# Minibinder interface with a Weissella cyclophilin-like domain-containing protein

The target is a cyclophilin-like domain-containing protein from Weissella.

Target sequence: MAINSVTFGEQTLTITINGLDKMWSFKSNLVILYTHIAGATLDNEALAEPKGMKWPGLRVPGKYAGTFILEGEKTFYNAEIGGSDVIVVQLHDEEYVRLVLSVDDGVDIVNTINQHVM

Starting binder: SLRERYRRELDRLRAYFRESARRYPGNPNYREAAALVQDVLRRVGRDAEEDLRGFIDAALDVIRDLEAAQ

Folding the sequences together gives this model.
């Protein structure tokens, strides 16, 4: 089962965080205007990159959840290695500059996000 | 204070997850949840009150999801 579910509204992208991951990240969902999205990519190697200082959340080998701060910028992680695709959603005019999320059907989700941004 | 109210709510959540872990020992999620709540309790004086409310709401949603799965 996917850690995160993605819903495409008319003006907003909604990410629903399933199960216990709500607790690790302090979030049950994220609602983002498409006009605040710069783009999305499928990037299964995103979890290997430096993540910065951890605000309260979960970090164990292979799983990252919560807010991480690097060079003054906040990244929201809710992703794990293996099984599901990892996507990166770049944002502007939001608290987070990017989201790093495990999802099912990552290619389809990335393409759909980018279609709404154009 | 509002922070002390949230601490009491977090104490109740920890007790719920600990009792649930005893009742359903085959599901490790209850013990993991109790441990996370304990870690947040150790930090309650440092975390912003907005973050504590968000955690409490998320914990209540998790409880609902776990009960529906039982």
């Amino acid at each position: 089962m996917a850690i995160n579910s993605v819903t495409f509204g008319e003006q907003t992208l909604t990410i629903t965080i399933n199960g216990l991951d709500k607790m690790w990240s302090f979030k049950s969902n994220l609602v983002i205007l498409y006009t605040h999205i710069a783009g999305a990519t499928l990037d299964n190697e995103a979890l290997a990159e430096p993540k910065g200082m951890k605000w309260p959340g979960l970090r164990v080998p292979g799983k990252y959840a919560g807010t991480f701060i690097l060079e003054g910028e906040k990244t929201f992680y809710n992703a794990e290695i293996g099984g599901s695709d990892v996507i990166v959603v770049q944002l502007h005019d939001e608290e987070y500059v990017r989201l790093v999320l495990s999802v099912d059907d990552g290619v389809d989700i990335v393409n759909t996000i980018n279609q709404h941004v154009m | 204070s509002l922070r002390e109210r949230y601490r009491r709510e977090l104490d109740r959540l920890r007790a719920y997850f600990r009792e649930s872990a005893r009742r359903y020992p085959g599901n490790p999620n209850y013990r993991e949840a109790a441990a996370l709540v304990q870690d947040v309790l150790r930090r309650v004086g440092r975390d912003a009150e907005e973050d504590l409310r968000g955690f409490i709401d998320a914990a209540l949603d998790v409880i609902r999801d776990l009960e529906a799965a039982q």

Nothing here is measured experimentally: all structures and effects on binding are computational predictions.

## Helix 3 and the end of helix 2

The first design makes V62→P in binder helix 3, where valine rests against target L20, K22 and M23. The mutation is predicted to be strongly deleterious, and the start remains the best design so far. No reliable binding pose emerges, probably because proline lacks a backbone NH and disturbs the helix.

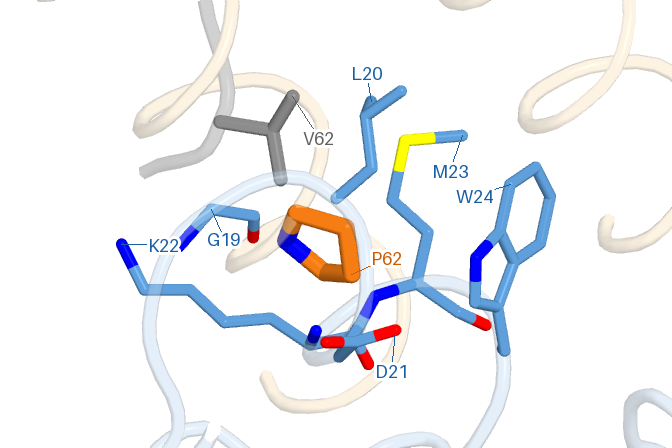
V62→P overlaid on the earlier pose, with the old side chain gray, the new one orange and target residues, including L20, K22 and M23, blue. Throughout, dashed lines are the polar contacts of just the one model drawn; the text follows the consensus of the predictions, so the two can differ.

F55→I replaces a helix 3 ring that lies against target M23 and F26. Its predicted effect is strongly deleterious, so F55 stays. The binder cannot be placed with confidence; a shorter, branched side chain may fail to span the two hydrophobic partners.

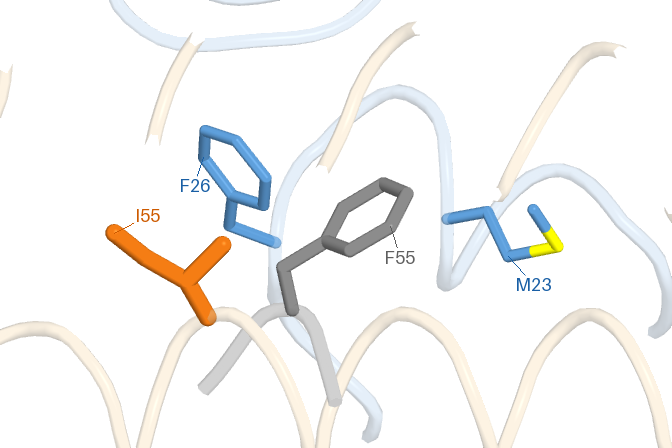
F55→I on the earlier pose, with target M23 and F26.

In helix 2, R43→D reverses the charge of a residue that only grazes target P56. This is predicted to be strongly beneficial and gives a new best design so far. D43 makes just a faint contact with target G57, so the contacts do not explain the gain.

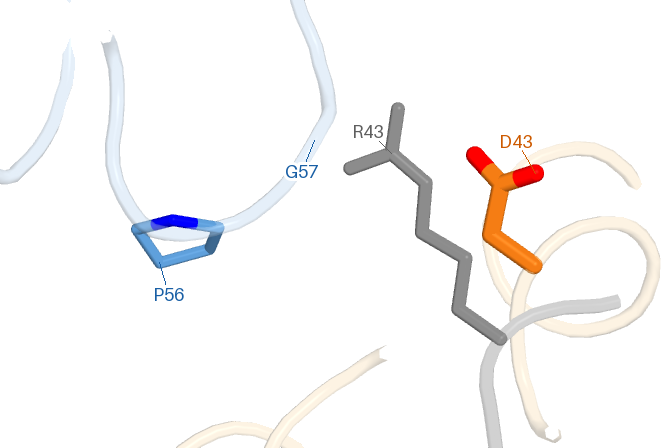
R43→D beside target P56 and G57.

## The face opposite target L20 to S28

With D43 in place, N29→I/L36→W/F55→V changes three binder contacts: N29 with target L20, L36 with M23 and W24, and F55 with M23 and F26. The combination is predicted to be severely deleterious and is dropped. It yields no dependable pose. Tryptophan may crowd the interface while valine leaves a gap, but the effects cannot be separated.

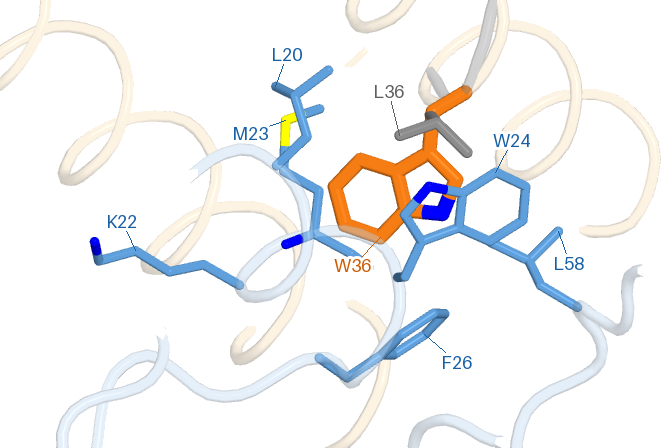
L36→W on the earlier pose, near target M23, W24 and F26.

A59→I enlarges a helix 3 alanine that sits against target M23. The prediction is strongly deleterious, and alanine is retained. The modelled complex becomes uncertain, suggesting too little room here for a branched side chain.

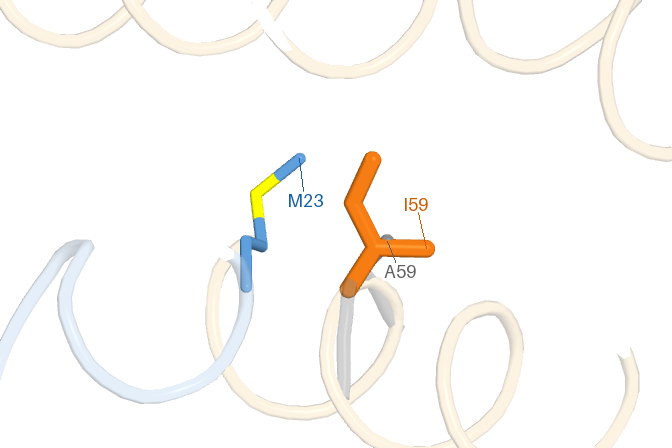
A59→I on the earlier pose, facing target M23.

N29→W/E32→L/D51→W puts hydrophobic groups at three polar binder positions. In the best design so far, N29 and E32 contact target L20, while D51 contacts target F26 and P56. Predicted to be highly deleterious, the set is discarded. No convincing pose remains; the bulky tryptophans may not fit, though no single mutation can be blamed.

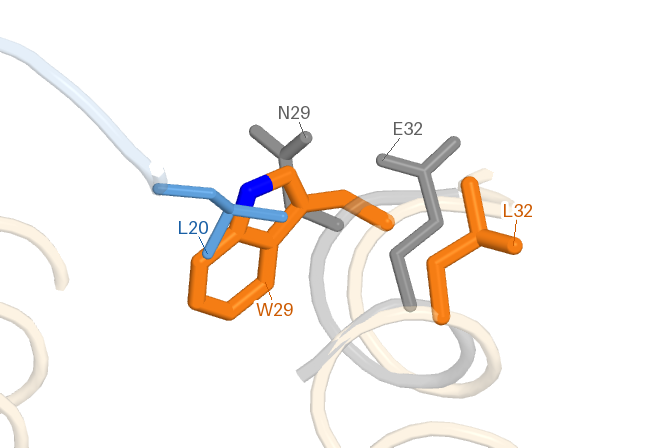
N29→W/E32→L on the earlier pose, around target L20.

The next design is F17→I/A58→T/D61→E. Binder F17 reaches from helix 1 to target M23, A58 and D61 lie against target K22, and D61 also hydrogen-bonds to target S28. Together the mutations are predicted to be strongly deleterious, and none is kept. The binder's placement is unreliable, perhaps through loss of the ring, crowding at position 58 or a displaced hydrogen bond.

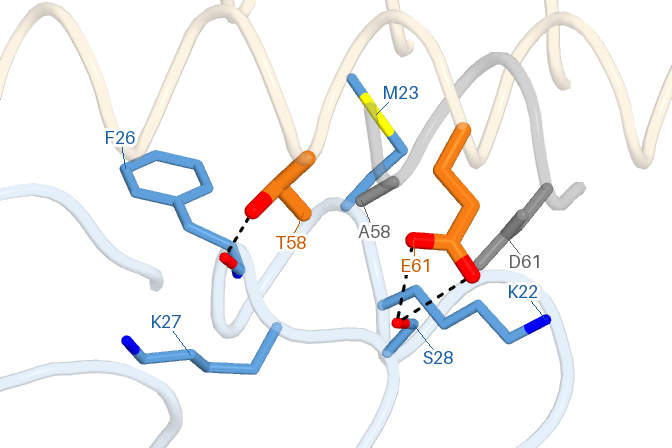
A58→T/D61→E near target K22, K27 and S28.

D57→R/D61→P/V62→F falls entirely within helix 3. Binder D57 brushes target S28, D61 engages K22 and S28, and V62 meets L20, K22 and M23. A large deleterious effect is predicted, leaving the best design so far unchanged. There is no trustworthy pose. A helical proline is again a plausible cause, although the other mutations may contribute.

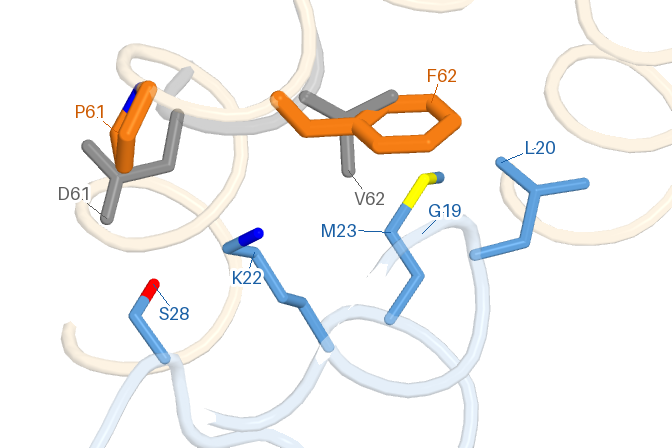
D61→P/V62→F on the earlier pose, with target L20, K22, M23 and S28.

## The binder loop and helix 2

D47→I alters the loop between binder helices 2 and 3, where aspartate lightly contacts target P56 and G57. The mutation is predicted to be beneficial and is carried forward. I47 only skims target F26, so the gain may owe more to removing a charge near nonpolar surface than to new packing.

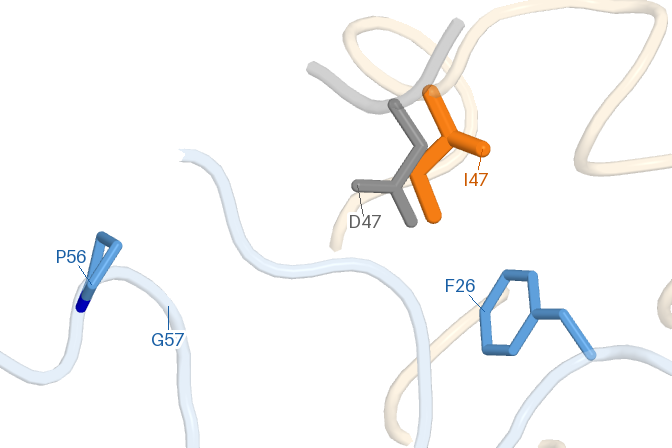
D47→I with target F26, P56 and G57.

Along helix 2 comes N29→D/L36→I/D39→L. Binder N29 touches target L20, L36 touches M23 and W24, and D39 has no consistent partner. The trio is predicted to be beneficial and joins D43 and I47 in the best design so far. D29 and I36 keep the same partners, L39 now lies against target W24, and binder A58 gains a contact with target K27. Extra hydrophobic cover for W24 is a reasonable explanation, but no design tests L39 alone.

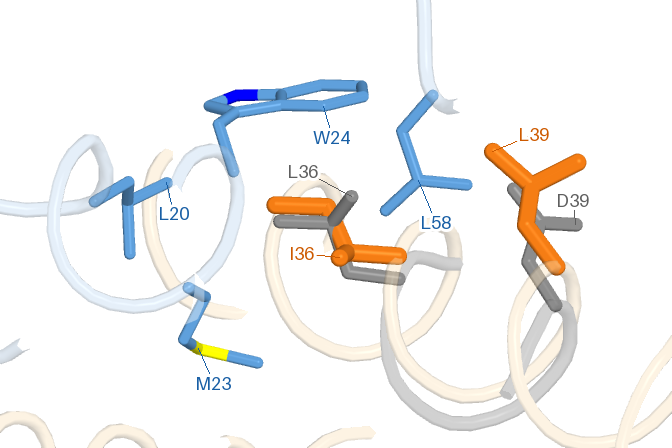
L36→I/D39→L near target M23, W24 and L58.

E32→M replaces a helix 2 glutamate that leans on target L20 and now also hydrogen-bonds to target W24. The predicted effect is neutral, so E32 stays. Methionine keeps the L20 contact without the hydrogen bond, suggesting that the bond adds little or that nonpolar contact makes up for it.

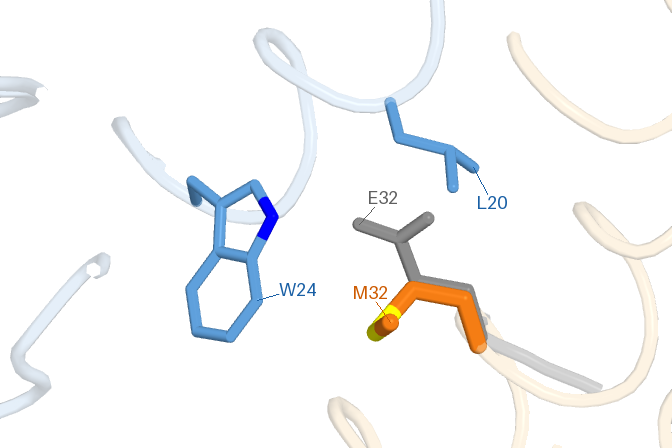
E32→M beside target L20 and W24.

## Around target M23

V62→D introduces a charge where the binder's valine contacts target K22 and M23. It is predicted to be strongly deleterious and is not adopted. D62 forms a salt bridge with K22 and still touches M23. The ion pair probably fails to repay the cost of stripping water from a carboxylate beside methionine.

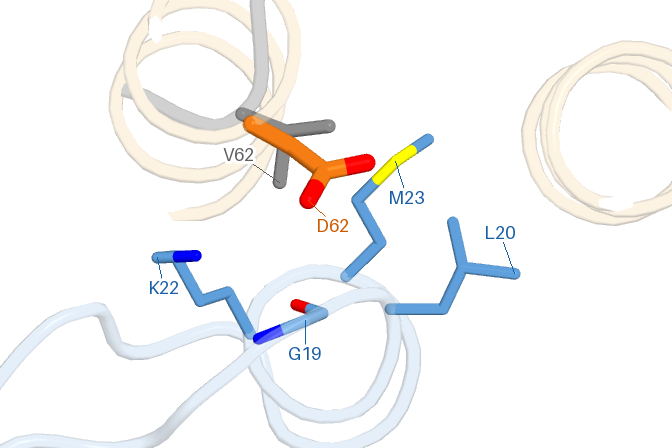
V62→D with target L20, K22 and M23.

F17→E/F55→Y/A58→D changes both binder rings that meet target M23, of which F55 also meets F26, plus the alanine against target K22 and K27. The design is set aside, its mutations predicted to be severely deleterious. No credible pose is found. Each mutation adds polarity at a nonpolar side chain in the interface, which may be costly, though their shares are unknown.

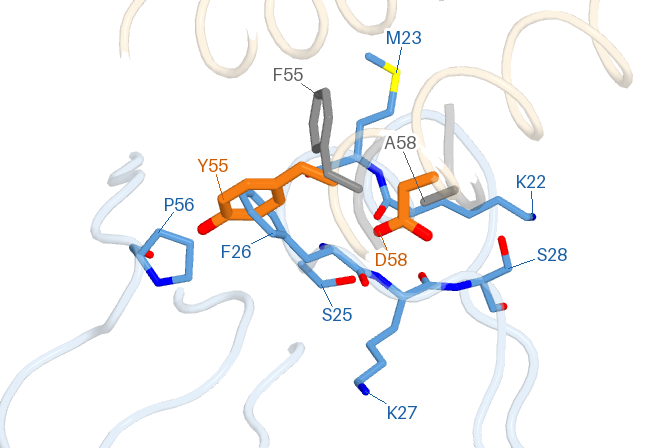
F55→Y/A58→D on the earlier pose, near target K22, M23, F26 and K27.

In helix 2, V37→Y replaces a valine in marginal contact with target M23. The prediction is strongly deleterious, and V37 remains. The binding pose is uncertain, possibly because tyrosine is too large for this position and disturbs the binder's own helix packing.

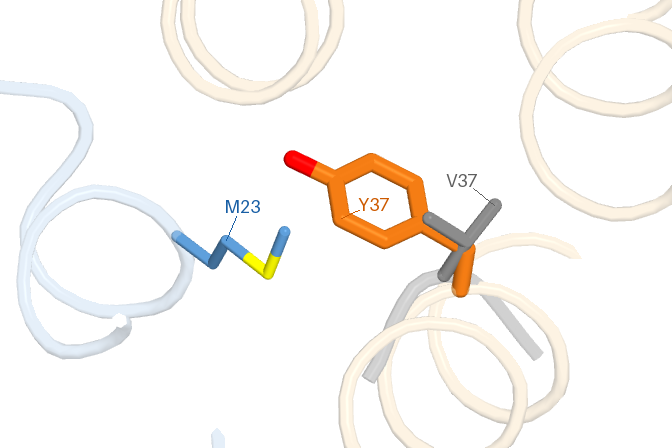
V37→Y next to target M23.

I36→S/R46→I/A59→I spans helices 2 and 3. Binder I36 contacts target M23 and W24, R46 just reaches W55, and A59 sits against M23. This set is predicted to be highly deleterious and is dropped. S36 hydrogen-bonds to target W24, while I46 and I59 retain their predecessors' partners. However, binder E32 loses its hydrogen bond to W24, L39 its contact with W24, and A58 its contact with K27. Serine probably gives up useful hydrophobic packing, but A59→I fares badly alone and could account for much of the loss.

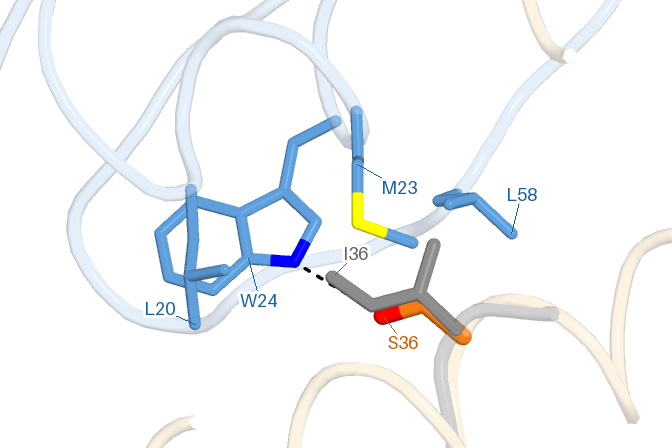
I36→S with target L20, M23, W24 and L58.

## The edge at target F26 and P56

I47→M changes the binder loop residue that lightly touches target F26 and P56. The mutation is predicted to be neutral, and isoleucine is kept. M47 makes fuller contact with both residues, which suggests that closer packing at this edge adds little.

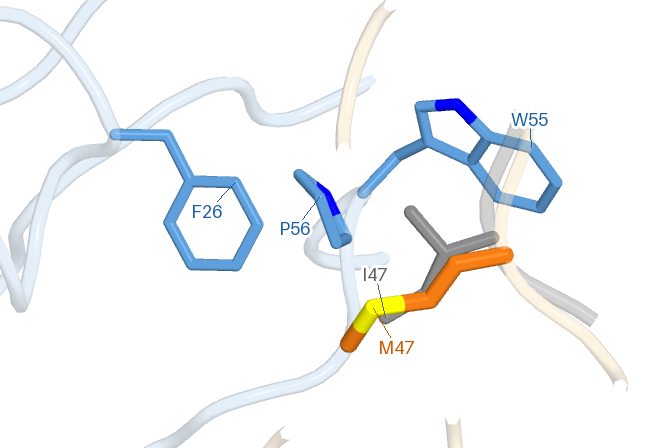
I47→M near target F26, W55 and P56.

## The whole interface

The best design overall carries N29→D/L36→I/D39→L/R43→D/D47→I, a set predicted to be strongly beneficial relative to the start.

Final binder: SLRERYRRELDRLRAYFRESARRYPGNPDYREAAAIVQLVLRDVGRIAEEDLRGFIDAALDVIRDLEAAQ

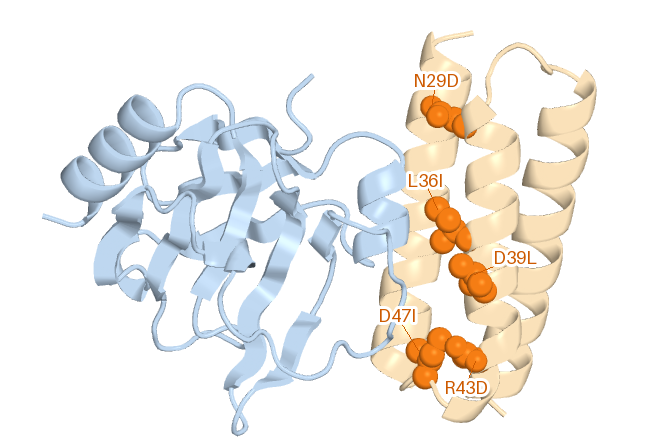
The final complex, with the target pale blue, the binder pale orange and side chains that differ from the start as orange spheres.

The predictions favor a close-fitting hydrophobic surround for target M23, formed by binder F17, A33, I36, F55, A59 and V62. Single mutations support a ring at 55, a small residue at 59 and valine at 62; F17 is changed only in combinations. Nearby, binder I36 and L39 cover target W24, and binder V40 and F55 cover target F26.

At the rim, the favored design uses acidic side chains: binder D29 and E32 beside target L20, D51 against F26 and P56, D61 hydrogen-bonded to S28, and D65 paired with K22. Methionine serves about as well at 32. The predictions also prefer aspartate to arginine at binder position 43, and isoleucine or methionine to aspartate at 47, so even lightly contacting positions can matter.

They disfavor proline in helix 3, extra bulk at binder positions 37 and 59, and aspartate at 62, even when it gains a salt bridge.